Mutating a helical minibinder against VF_2154

The starting design was a 65-residue minibinder that laid two helices against the UPF0231 protein VF_2154 from Vibrionaceae.

Target: MDYEFKKNTLEGTYHANFSMGHEAMGRWLVEDVAKNTDLLAEIYKHIALIKNTQDEWTLSGKVMTLVLSDQEVIVQENALFEQSDEEFEEDIHMYDDECISVCGLEDFETMLQSWEAFINRF

Starting design: PPPPTPAERKKLIEMLIKDTIQLYDEIYGYLNADEGEKEMYKQYIENLIENIKQILERLFPELAQ

Helix 1 reached from the target's T9 loop to R121 and F122 at its C-terminal end. Helix 2 ran along the target's N-terminal strand and loop, from E4 to L10, and also rested on target F118, R121 and F122. All structures here were predicted, and each effect came from comparing modelled interfaces, with nothing measured. Each variant was built on the best design so far, called the template.

1. M15R replaced a helix 1 methionine that lay against target T9. The calculation disfavored it, and the template stayed. The arginine still touched T9, while binder Q22 lost contact with target F122 and binder N47 gained it. These shifts offered no clear explanation, though a charged side chain may suit this spot less than a nonpolar one.

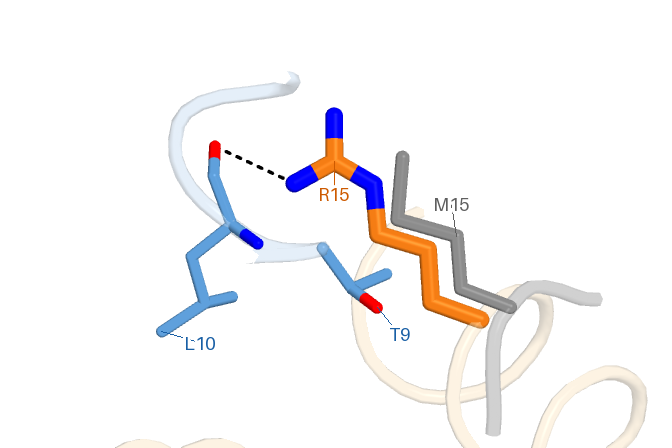
M15R near target T9 and L10, with the old side chain in gray, the new one in orange and target residues in blue. These views use one predicted model apiece and draw its polar contacts as dashes; the text counts only contacts that most of the models share.

2. E26K reversed the charge of a helix 1 glutamate that formed a salt bridge with target R121. The variant was expected to be a much weaker binder and was dropped. It could not be placed reliably on the target, plausibly because an attraction to R121 had become a repulsion.

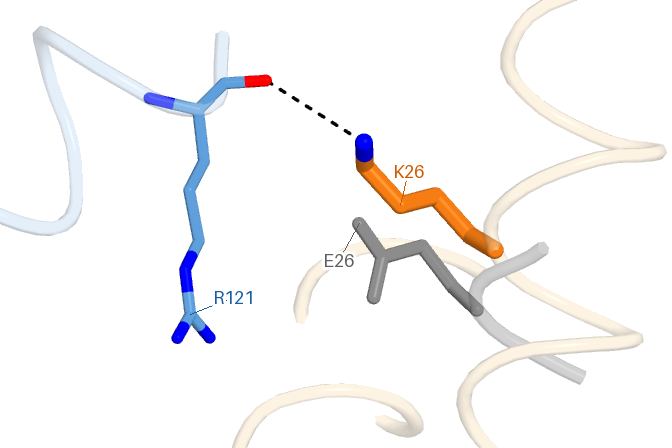
E26K beside target R121.

3. P1N changed the binder's first residue, a loop proline with no lasting target contact. It was predicted to be harmless but no help, so the template was retained. The asparagine did not engage the target either, which probably explains the indifference.

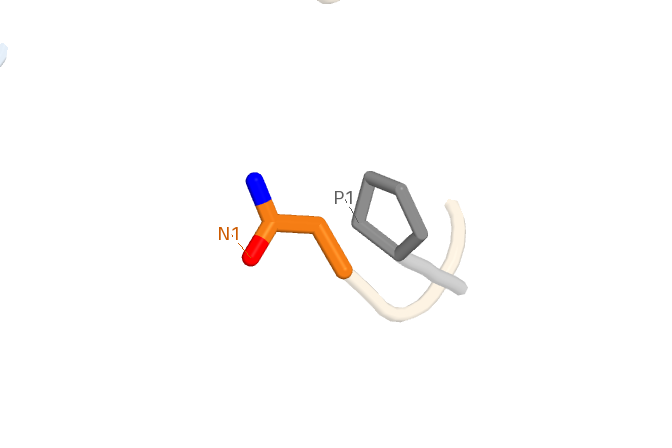
P1N, with no target residue near enough to draw.

4. D19F/G29K altered two helix 1 positions: D19 touched and hydrogen-bonded to target T9, while G29 had no regular partner. The pair was predicted to be harmful and was discarded. F19 still lay against T9 but could not form the hydrogen bond, and K29 brought positive charge close to target R121. Binder M15 also lost contact with T9. Either mutation could have been responsible.

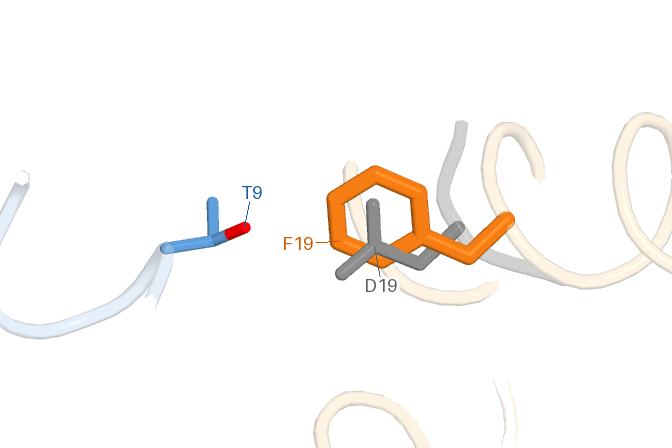
D19F beside target T9.

5. G29N gave that same unengaged glycine a neutral, polar side chain. The calculation favored this variant, and it became the template. N29 only grazed target R121, but binder Y44 gained a hydrogen bond to the backbone of target F118, and binder N47 now touched target F122. The benefit may have been indirect, a subtle reseating of the helices without the repulsion a lysine could bring.

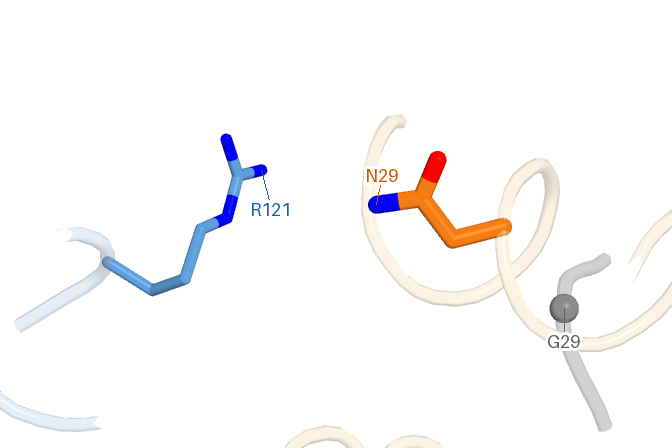
G29N near target R121.

6. L12I/D25E made two conservative changes in helix 1, where L12 had only brushed target L10 and D25 had scarcely reached target R121. Together they were predicted to be helpful, and both were carried forward. I12 settled against L10, and E25 formed a salt bridge with R121. Glutamate's extra methylene probably supplied the reach, and isoleucine's branching may have fitted better, but their contributions were not separated.

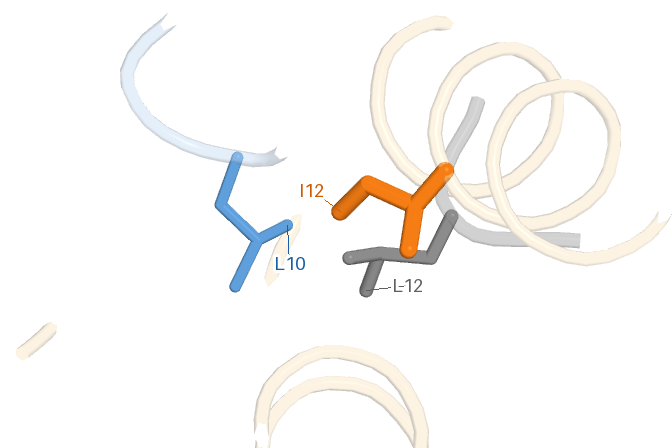
L12I beside target L10.

7. I12L/Y44L restored the leucine facing target L10 and replaced a helix 2 tyrosine that lay against target F118, R121 and F122 and hydrogen-bonded to the F118 backbone. This variant was strongly disfavored, and the template stood. L44 kept those neighbors but lost the hydrogen bond, and L12 hardly reached L10. The salt bridges from binder E25 to target R121 and from binder E50 to target K6 also disappeared. A leucine may fill the aromatic patch poorly, although the reversion could have shared the blame.

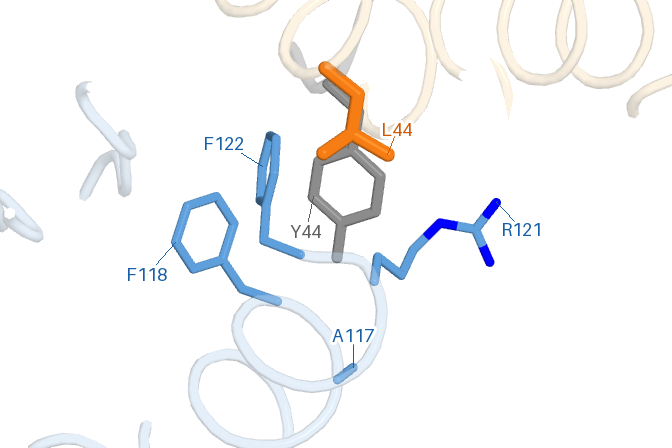
Y44L among target A117, F118, R121 and F122.

8. Q43M replaced a helix 2 glutamine in marginal contact with target E4. A weaker binder was expected, so the mutation was left out. Yet the methionine rested against both E4 and F5 of the target. The contacts did not explain this result, a reminder that touching more of a target need not improve a design.

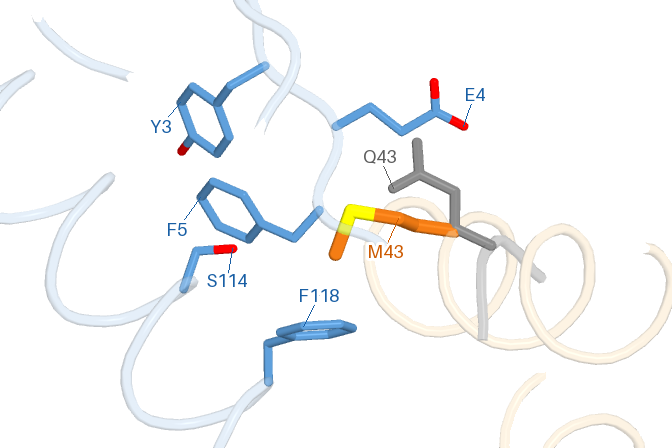
Q43M with target Y3, E4, F5, S114 and F118.

9. Q54G/I55L changed neighbors in helix 2: Q54 hydrogen-bonded to target N8, and I55 sat against target T9 and L10. The calculation disfavored the pair, and neither was kept. G54 made no lasting contact, L55 touched only L10, and binder M15 lost its contact with L10. A looser hold on the loop was a likely cause, and glycine also tends to destabilize helices.

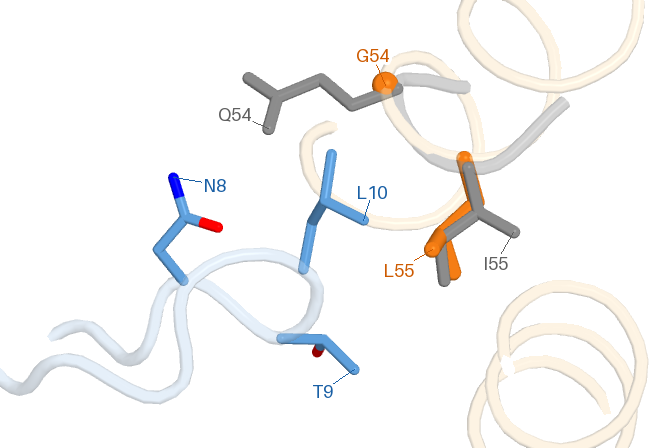
Q54G/I55L facing target N8, T9 and L10.

10. Q22I/N51S replaced one amide in each helix. Q22 hydrogen-bonded to the backbone of target R121, while N51 bonded to the backbones of target K7 and T9 and to the T9 side chain. The combination was predicted to be very harmful and was set aside. I22 exchanged its hydrogen bond for contact with target F122, and S51 held T9 but no longer reached K7. Losing bonds to the backbone at both ends of the site probably mattered, though neither mutation was tested alone.

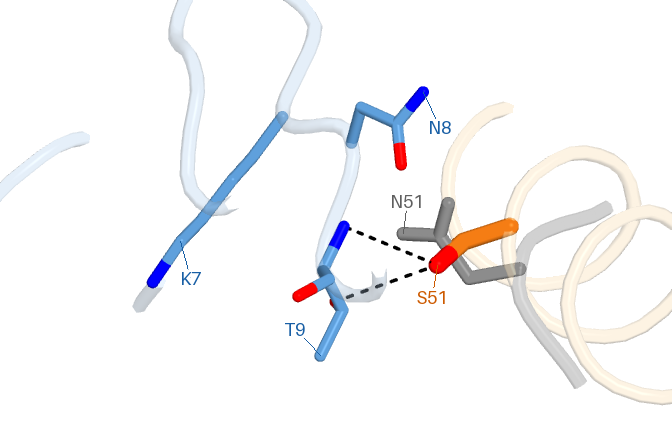
N51S beside target K7, N8 and T9.

11. N47E/N51Q lengthened two helix 2 side chains. N47 touched target K6 and F122 and hydrogen-bonded to the K7 backbone, while N51 bonded to target K7 and T9. Predicted binding was far weaker, leaving the template unchanged. No dependable model of the complex emerged. Hydrogen bonds to a backbone demand precise geometry, so the longer side chains may have overshot their partners.

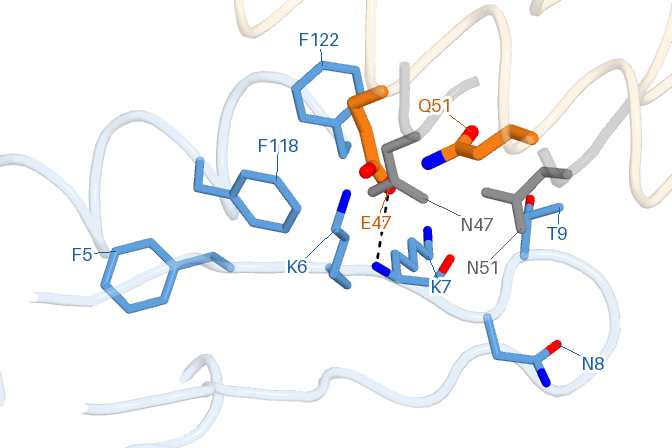
N47E/N51Q with target F5 through T9, F118 and F122.

12. I12M/D19N changed the helix 1 residues that lay against target L10 and hydrogen-bonded to target T9, respectively. The calculation showed no real preference, and the template remained. M12 still met L10 and N19 still bonded to T9, although some packing around T9 was lost. This suggested that position 19 could do its job without a negative charge.

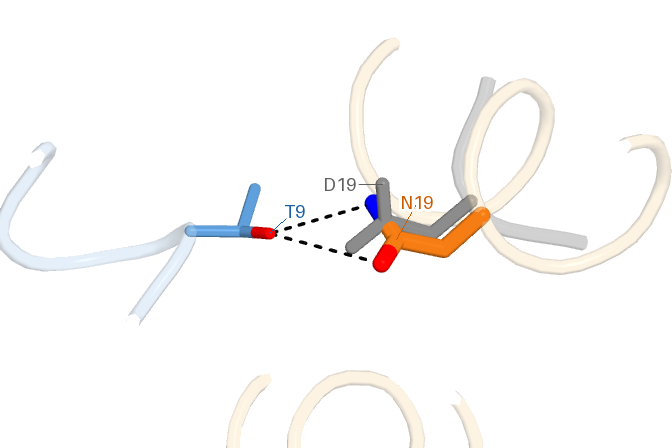
D19N beside target T9.

13. Q43E/Y44W altered the helix 2 glutamine at the edge of target E4 and the tyrosine resting on target F118, R121 and F122. The variant was expected to be a stronger binder and became the template. W44 lost the hydrogen bond to the F118 backbone but extended its contacts to target A117. E43 pressed against E4 despite their like charges. The larger ring plausibly outweighed these costs, but the two mutations were only tested together.

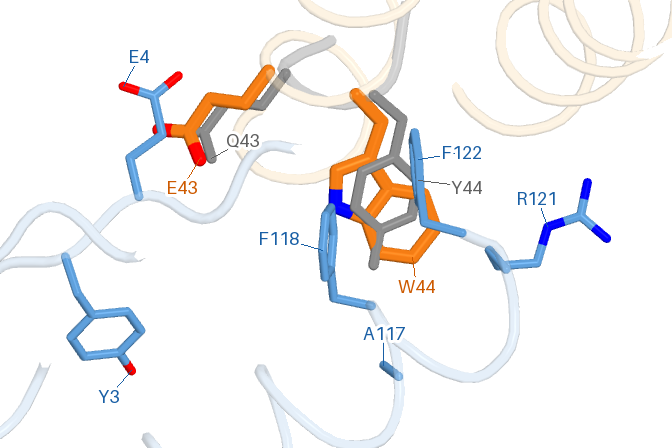
Q43E/Y44W with target Y3, E4, A117, F118, R121 and F122.

14. E26S/N47D replaced a glutamate paired with target R121 and the asparagine that touched target K6 and bonded to the K7 backbone. The calculation heavily disfavored this variant, and it was rejected. Its position on the target was uncertain. Serine cannot form a salt bridge, and aspartate lacks asparagine's hydrogen-bond donor, so either change might have undone the interface.

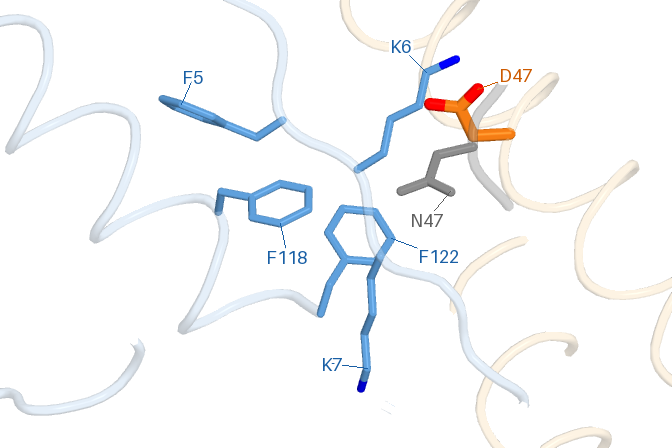
N47D with target F5, K6, K7, F118 and F122.

15. N47Y changed only that asparagine, next to target K6 and K7. It was predicted to be highly harmful and was not adopted. Again, no reliable bound arrangement was found. A bulky ring probably could neither fit there nor reproduce the backbone bond, and a need for a compact amide would also agree with the N47E and N47D variants.

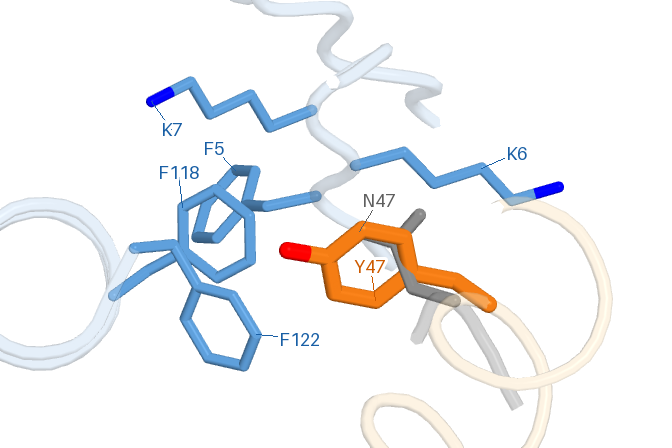
N47Y with target F5, K6, K7, F118 and F122.

16. K38R exchanged a helix 2 lysine that had no consistent contact with the target. The predicted effect was neutral, so the lysine stayed. Arginine preserved the charge and likewise remained off the interface, presumably leaving little to change.

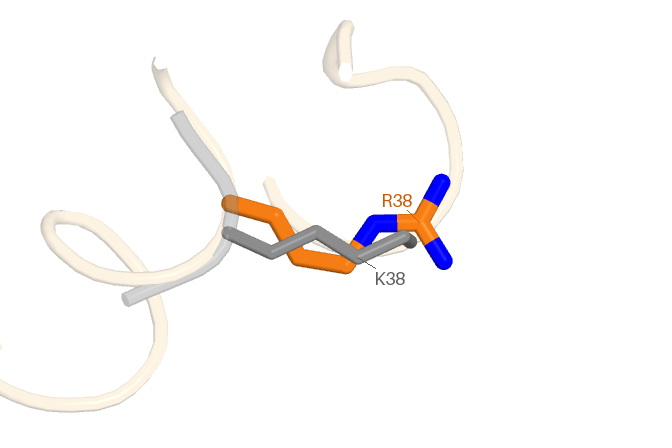
K38R, with no target residue close enough to show.

The best design overall carried L12I/D25E/G29N/Q43E/Y44W. Its interface was modelled with confidence, and it was expected to be a much stronger binder than the starting design.

Final design: PPPPTPAERKKIIEMLIKDTIQLYEEIYNYLNADEGEKEMYKEWIENLIENIKQILERLFPELAQ

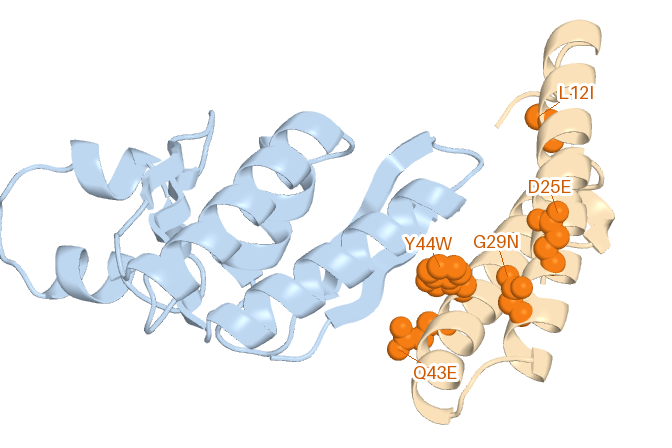
The final complex, with the target in pale blue, the binder in pale orange and the side chains that differ from the start as orange spheres.

Along the target's K7 to T9 stretch, the predictions favored short amides able to hydrogen-bond to the backbone, namely asparagines at binder positions 47 and 51. The evidence was most direct for 47, since 51 was only changed in combination. On the patch around target F118 and F122, they favored a large aromatic at binder position 44, with tryptophan in the best design. Near target R121, the preferred designs had glutamates at binder positions 25 and 26 and neutral amides at 22 and 29. Against target T9 and L10, they had nonpolar side chains at binder positions 12, 15 and 55 and a hydrogen-bonding one at 19.

The predictions argued against positive charge at binder positions 15 and 26, and possibly 29, against methionine at 43, and against replacing N47. Paired mutations also cautioned against resizing binder N51, shrinking the aromatic at 44, or combining glycine at 54 with leucine at 55. The changes tried away from the interface, at 1 and 38, offered no predicted gain.